How can a binder cover exposed nonpolar side chains while accommodating the charges around them? That is the chemical problem on the DUF5655 domain-containing protein from Sphingobacteriaceae, where a site made mostly of loops mixes tryptophan, phenylalanine and methionine with several arginines and an aspartate. The binder is a nanobody. All structures and binding outcomes here come from a predictive model, and none is measured.

Target sequence: MKDRVIKNDWRTFDMPELCEVAKMNRALSKEEYQLLVCGFKPRDMDDRWFLYVQNDWVFLHRSWTGHCIFKLKLEVSSDNVILTDIHINRDSDQYRSVNLEADKDEVNSILTSLLGLIRSSFC

Starting nanobody: EVKLVESGGGLVQPGGSLRLSCAASGSGVRFILMGWYRQTPGKQRDLVADILKDGITDYGDSVKGRFTISRDNTKNTVYLQMNSLKPEDTAVYYCYGVDADDDPYWGQGTQVTVSS

Predicted structure:
Amino acid sequence: MKDRVIKNDWRTFDMPELCEVAKMNRALSKEEYQLLVCGFKPRDMDDRWFLYVQNDWVFLHRSWTGHCIFKLKLEVSSDNVILTDIHINRDSDQYRSVNLEADKDEVNSILTSLLGLIRSSFC
Amino acid sequence: EVKLVESGGGLVQPGGSLRLSCAASGSGVRFILMGWYRQTPGKQRDLVADILKDGITDYGDSVKGRFTISRDNTKNTVYLQMNSLKPEDTAVYYCYGVDADDDPYWGQGTQVTVSS
């Protein structure tokens, strides 16, 4: 197993007070959860996301600016792992989108892509 | 399309100073991060310094204390004051900007040469 990615592995800034909170309710397999907690550090200038997991939250930061664009609440039980809530950056100087449903679709796409990359790195 | 235009490069003796400027033009683009990378032949680009719209800065280890980055948000322009220049600072300096979609934009580069 590779070392787990942590917050201080990248330049990060906290989610601003100007944010939107909504329900996400994405189920994760146990394998997906194990991969997710490994995290993801950008490999080069073409990777756009830094991901880490801390205190049952998944944090997605832009690779260049370090701004937290999304954070998601993990609820882990013996039978289930669910991403329940999503917090979305609404500071237009950090993130331009204002469309909640488009943002949820984007996060799902990002997570699917990053999970594939983490799996390929033998984490 | 958005253009980043560097100026201020040139030849300078060791211990000297240069001030680089980079002006961004093109309608509708706001850069939340602006900065400089440099590249010597045969090596990857290295961070020199960058600055967020709110003034938070980051510096490469080899330039801390000698270089100062600043920006003028009304002119969409970033500046790099380079003091106490060393031969190791010889490189092509690339201006870059990052918009709110985390998309980078690059200038064409300006040569800085530090030599006796």

Residues are numbered sequentially along each chain, without an antibody scheme. Every change is made in the binder, on the running best, which is initially the starting nanobody.

Problem. Binder Val98, in CDR3, rests against target Trp64. What does Val98Pro do?

Solution. The change is computed to be strongly unfavorable and is dropped. Proline still touches Trp64, but binder Tyr37 loses that ring and binder Ile32 loses target Thr65. Proline's constrained backbone may distort the surrounding surface.

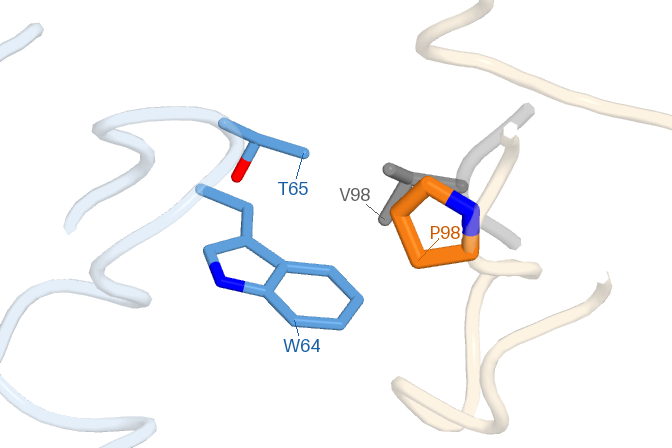
Val98Pro beside target Trp64 and Thr65, with the old side chain gray, the new one orange and target residues blue. Dashes in these pictures mark polar contacts in a single prediction; the text follows the consensus of the predictions, so the two can differ.

Problem. In CDR1, binder Ile32 touches target Thr65 and Asp93. How does Ile32Tyr fare?

Solution. It is computed to be strongly unfavorable, so isoleucine stays. Tyrosine keeps Asp93 but trades Thr65 for target His67, suggesting that the ring cannot settle where the smaller side chain sits.

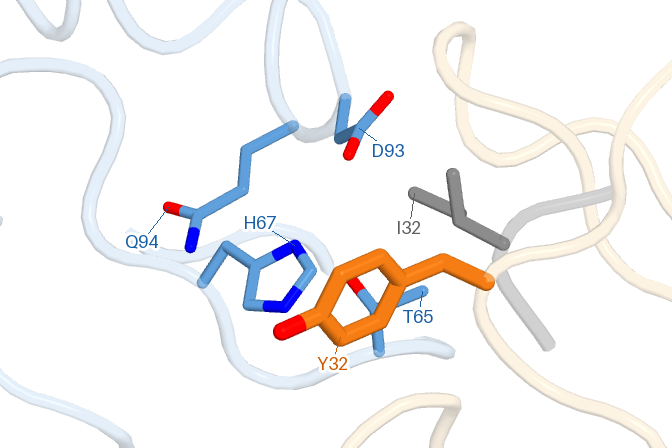
Ile32Tyr with target Thr65, His67, Asp93 and Gln94.

Problem. What about Ile32Phe, which offers the same target neighbors a ring without the hydroxyl?

Solution. The computed effect is unfavorable, though less severely, and the start remains the running best. Phenylalanine touches target Thr65 and His67, and binder Asp101 gains a backbone hydrogen bond to target Arg48. However, binder Leu33 leaves Thr65, and binder Lys53 loses its salt bridge to target Asp93. Aromatic bulk probably displaces its neighbors.

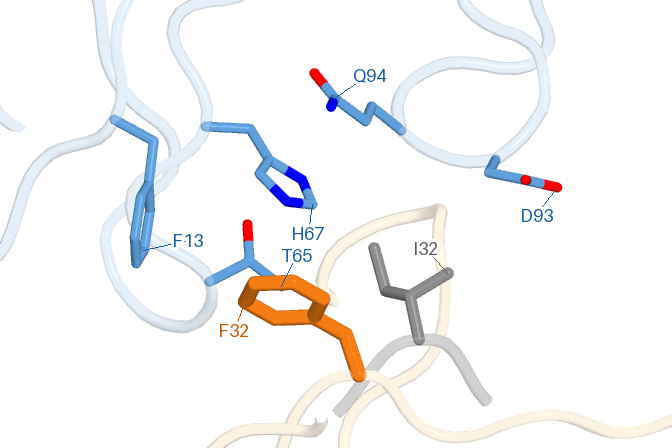
Ile32Phe among target Phe13, Thr65, His67 and Asp93.

Problem. Binder Asp58, in CDR2, only grazes target Arg11. What follows from reversing its charge with Asp58Arg?

Solution. The reversal is computed to be favorable and joins the running best. Arg58 lies against Arg11 despite their shared positive charge. Arginines can stack their flat ends, and the nearby binder Asp50, paired with Arg11, may offset the repulsion.

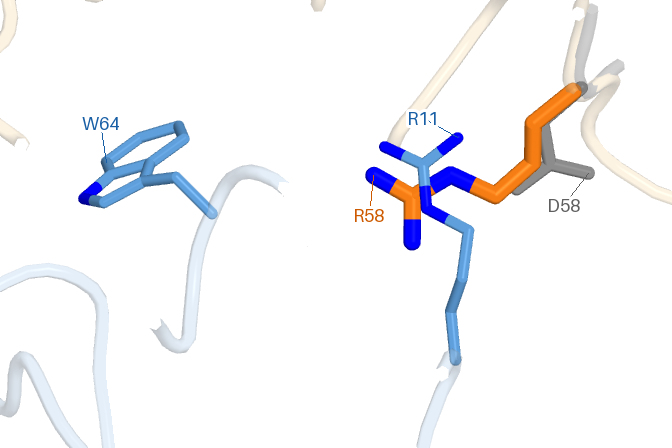
Asp58Arg with target Arg11 and Trp64.

Problem. In CDR3, binder Ala100 touches target Arg96, and binder Pro104 touches target Trp64. How do Ala100Pro and Pro104Ile perform together?

Solution. Computed to be favorable, both are carried forward. Pro100 keeps Arg96, adds target Asp93 and makes a backbone hydrogen bond to target Arg62. Ile104 spans target Arg48 and Trp64, while binder Ile32 reaches target His67. The loop may fit more closely, but neither change can be credited alone.

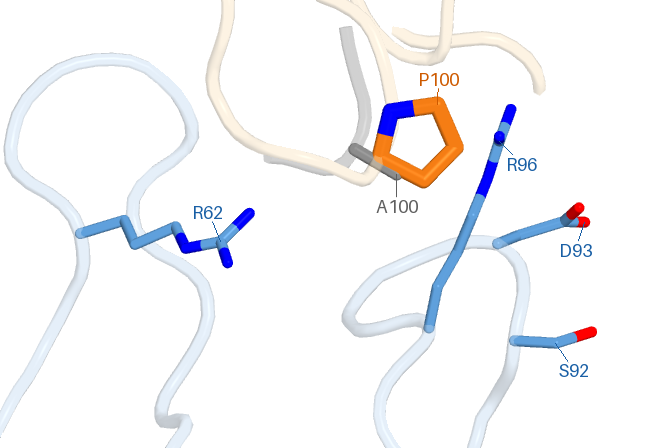
Ala100Pro with target Arg62, Ser92, Asp93 and Arg96.

Problem. Binder Leu52, Arg58 and Val98 touch target Phe13, Arg11 and Trp64, respectively. What happens with Leu52Gln, Arg58Trp and Val98Tyr?

Solution. This candidate is computed to be strongly unfavorable and is set aside. Gln52 exchanges Phe13 for a hydrogen bond to the target Thr65 backbone, and Trp58 scarcely reaches Arg11. Tyr98 contacts Trp64 and Thr65 and hydrogen-bonds to target Arg62. The new polar bonds apparently cannot repay the lost packing.

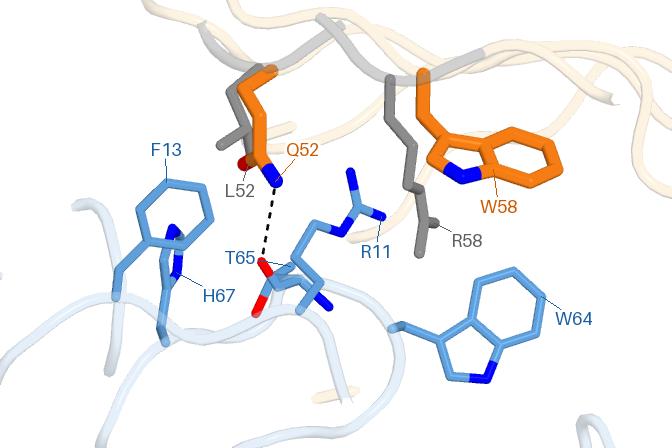
Leu52Gln and Arg58Trp near target Arg11, Phe13, Trp64 and Thr65.

Problem. Binder Asp50 forms a salt bridge with target Arg11. What is the effect of Asp50Asn?

Solution. Asparagine is computed to be unfavorable, so aspartate remains. A hydrogen bond to Arg11 replaces the salt bridge. Because the two side chains are similar in shape, the missing charge is the likely cause.

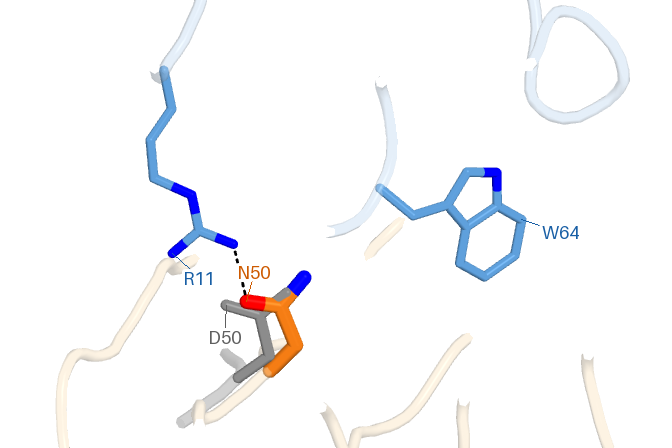
Asp50Asn beside target Arg11 and Trp64.

Problem. Binder Leu52 leans on target Phe13, and binder Val98 on target Trp64. How does Leu52Val with Val98Pro compare?

Solution. The pair is discarded, its computed effect strongly unfavorable. Val52 keeps Phe13, but Pro98 shifts to target Thr65. Binder Leu33 loses Trp64, binder Ile104 loses target Arg48, and binder Lys53 loses its salt bridge. Proline is the likelier culprit, given its earlier result alone.

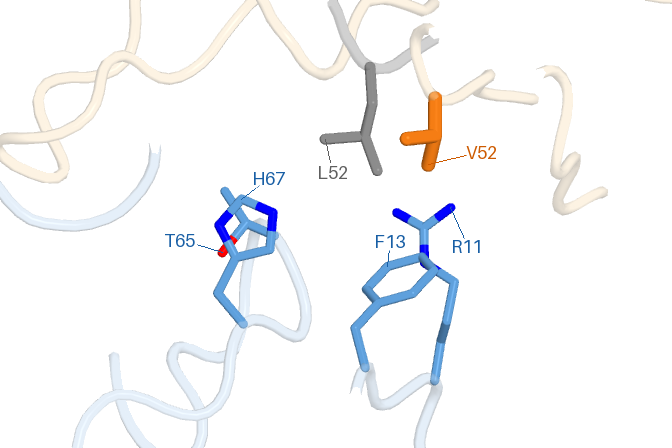
Leu52Val with target Arg11, Phe13, Thr65 and His67.

Problem. Binder Tyr96 contacts target Trp64, while binder Asp99 has no lasting target partner. What do Tyr96Trp and Asp99Lys bring?

Solution. They are computed to be strongly unfavorable and are not kept. Trp96 still meets Trp64, but the binder's framework residues Tyr37 and Trp106 both lose it, and Lys99 finds no partner. The larger ring may crowd the pocket around Trp64, though the charge reversal could also matter.

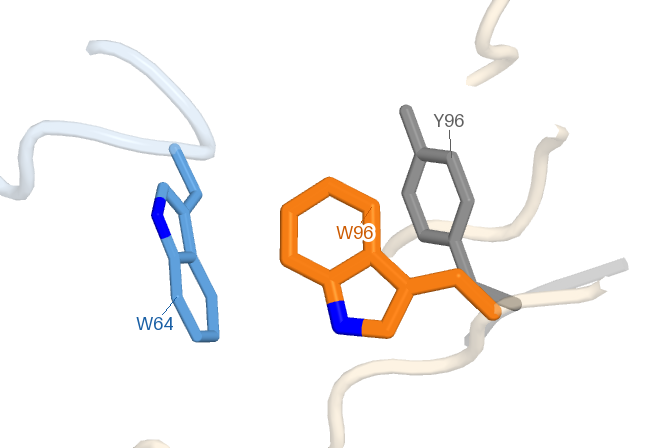
Tyr96Trp beside target Trp64.

Problem. Binder Asp54, in CDR2, makes no consistent target contact. What does Asp54Ser do?

Solution. The change is computed to be roughly neutral, and the running best keeps aspartate. Serine also stays clear of the target, which probably explains the indifference.

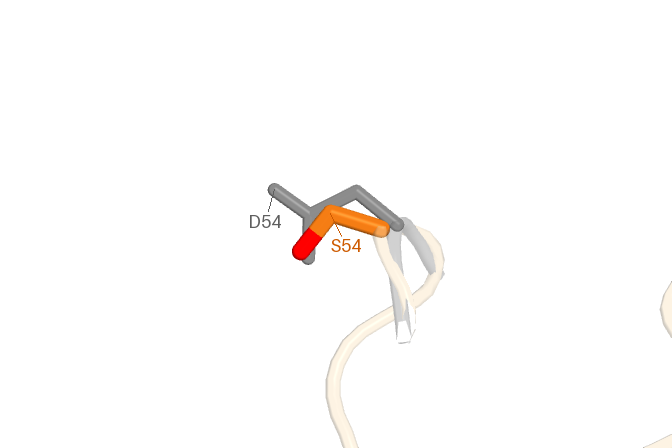
Asp54Ser, with no target residue near enough to draw.

Problem. Binder Ile56 touches target Phe13. Binder Tyr96 and Ile104 touch target Trp64, with Ile104 also on target Arg48. What comes of Ile56Glu, Tyr96Gly and Ile104Leu?

Solution. The computed result is unfavorable, leaving the running best unchanged. Glu56 keeps Phe13, but Gly96 loses Trp64 and Leu104 loses Arg48, while CDR1 and CDR2 contacts reshuffle around target Thr65. Thinner packing around Trp64 is one plausible cost, and a charge against Phe13 another.

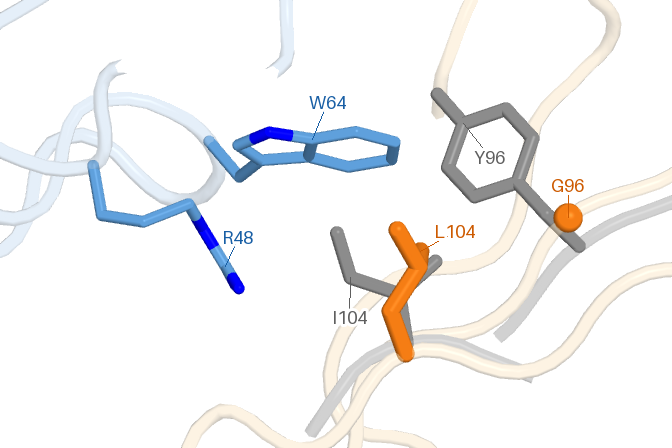
Ile104Leu and Tyr96Gly with target Arg48 and Trp64.

Problem. Binder Leu33 covers target Trp64 and Thr65, binder Arg58 lies on target Arg11, and binder Asp101 pairs with target Arg96. How do Leu33Lys, Arg58His and Asp101Tyr fare?

Solution. Together they are computed to be strongly unfavorable, and none is retained. Lys33 hydrogen-bonds to the Trp64 backbone but brings positive charge near Arg11, which His58 still touches. Tyr101 spreads over target Ser92, Asp93, Gln94 and Arg96 without the salt bridge. Poorer charge matching may outweigh the broader contact.

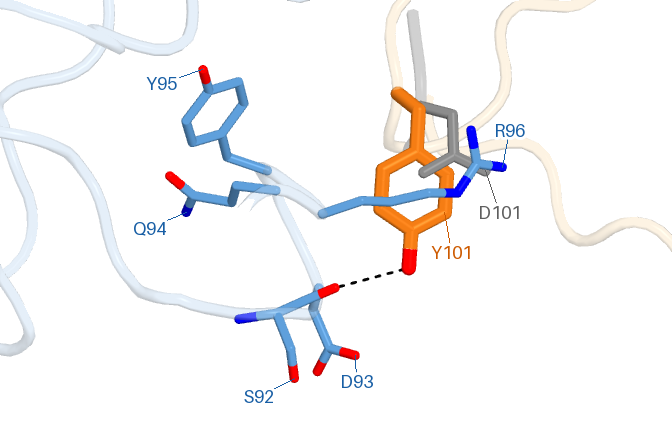
Asp101Tyr with target Ser92 through Arg96, the old binder overlaid on the new pose.

Problem. Binder Asp50 pairs with target Arg11, binder Asp99 lacks a steady partner, and binder Pro100 meets target Arg62, Asp93 and Arg96. What results from Asp50Gly, Asp99Tyr and Pro100Ala?

Solution. The candidate is computed to be strongly unfavorable and is dropped. Its placement on the target is too uncertain for contacts to explain the result, although removing the Asp50 charge is a reasonable suspect.

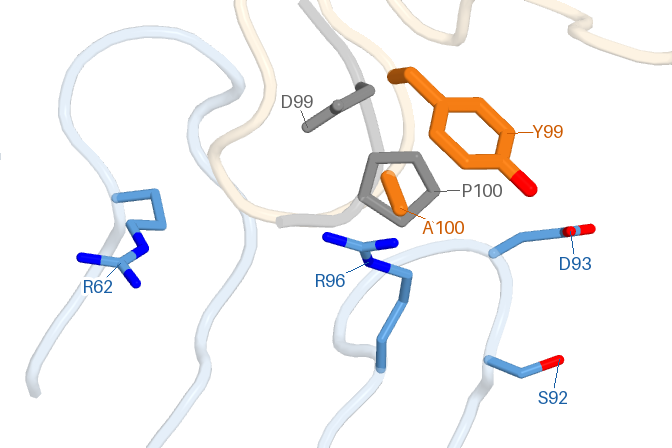
Pro100Ala and Asp99Tyr with target Arg62, Ser92, Asp93 and Arg96.

Problem. Binder Ile32 now touches target His67 and Asp93, while binder Asp50 and Pro100 have the partners just described. What about Ile32Leu, Asp50Phe and Pro100Met?

Solution. The computed outcome is again strongly unfavorable, and the running best stands. No reliable arrangement of the complex emerges, so the cause stays open, though this candidate also gives up both Asp50 and Pro100.

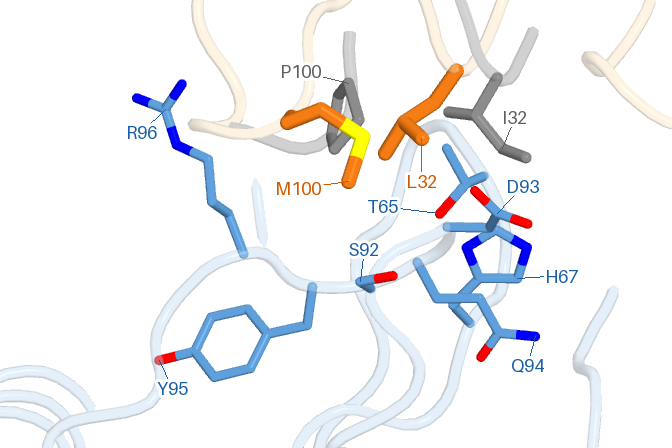
Pro100Met and Ile32Leu near target Thr65, His67 and Ser92 through Arg96.

Problem. Binder Arg30 forms a salt bridge with target Asp93 and sits near target Arg96. Binder Leu52 touches target Phe13, and binder Tyr96 touches target Trp64. What do Arg30Ser, Leu52Phe and Tyr96Val do?

Solution. This combination is computed to be favorable and becomes the running best. Phe52 spans target Arg11, Phe13 and Thr65, Val96 keeps Trp64, and Ser30 just brushes Arg96. Asp93 loses its salt bridges to binder positions 30 and 53 and its contact with binder Ile32, while binder Leu33 leaves Trp64. Wider packing and less repulsion from Arg96 may compensate, but the contributions cannot be separated.

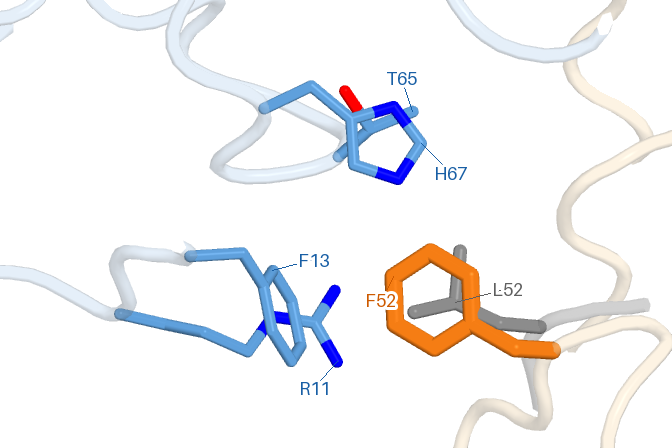
Leu52Phe with target Arg11, Phe13, Thr65 and His67.

Problem. Binder Ser30 brushes target Arg96, and binder Val98 rests on target Trp64. How do Ser30His and Val98Lys compare?

Solution. The pair is computed to be unfavorable and is left out. His30 hardly reaches Arg96 either. Lys98 keeps Trp64 but approaches target Arg48, so repulsion is a likely cost.

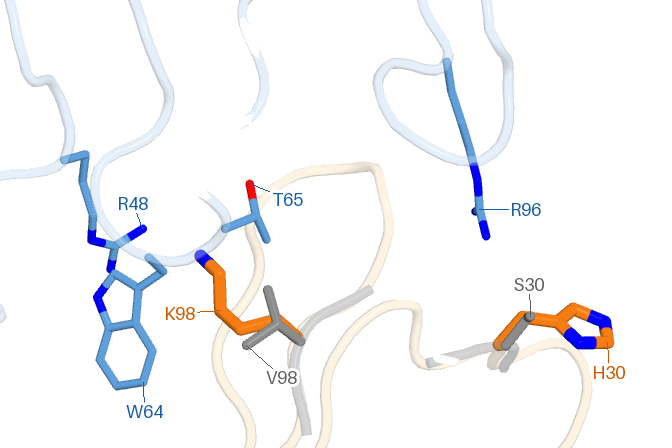
Val98Lys and Ser30His with target Arg48, Trp64, Thr65 and Arg96.

The best design overall carries Arg30Ser, Leu52Phe, Asp58Arg, Tyr96Val, Ala100Pro and Pro104Ile. It is computed to be far more favorable than the start, and its interface is predicted with confidence.

Final nanobody: EVKLVESGGGLVQPGGSLRLSCAASGSGVSFILMGWYRQTPGKQRDLVADIFKDGITRYGDSVKGRFTISRDNTKNTVYLQMNSLKPEDTAVYYCVGVDPDDDIYWGQGTQVTVSS

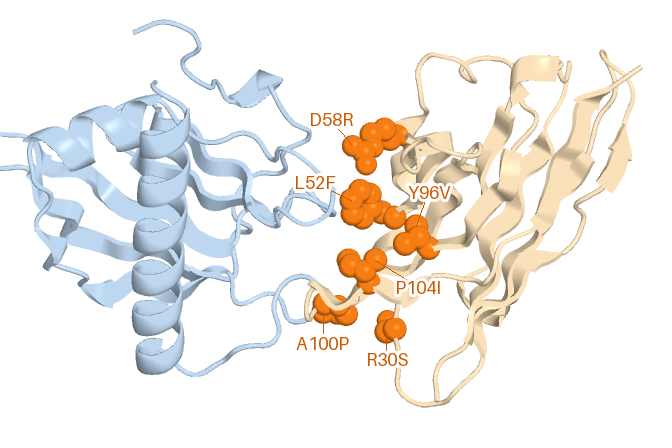
The whole final complex, with the target pale blue, the binder pale orange and side chains that differ from the start as orange spheres.

Against this target, the predictions favor a nonpolar cradle for target Trp64, built from binder Tyr37, Val96, Val98, Ile104 and Trp106, with the two aromatics also covering target Met45. In a second patch, binder Phe52 and Ile56 cover target Phe13, and binder Leu33 meets target Thr65.

Around these patches, they favor acids facing the target's arginines: binder Asp50 for Arg11, binder Asp101 for Arg96, and binder Asp102 for Arg48 and Arg62. Binder Pro100 adds a backbone hydrogen bond, and binder Arg58 suggests that a like charge is acceptable where it packs well.

The predictions argue against proline at binder position 98, phenylalanine or tyrosine at 32, and loss of the negative charge at 50. Less certainly, because these changes appear only in combinations, they also discourage lysine at 33 or 98, glutamine at 52, and tryptophan or glycine at 96.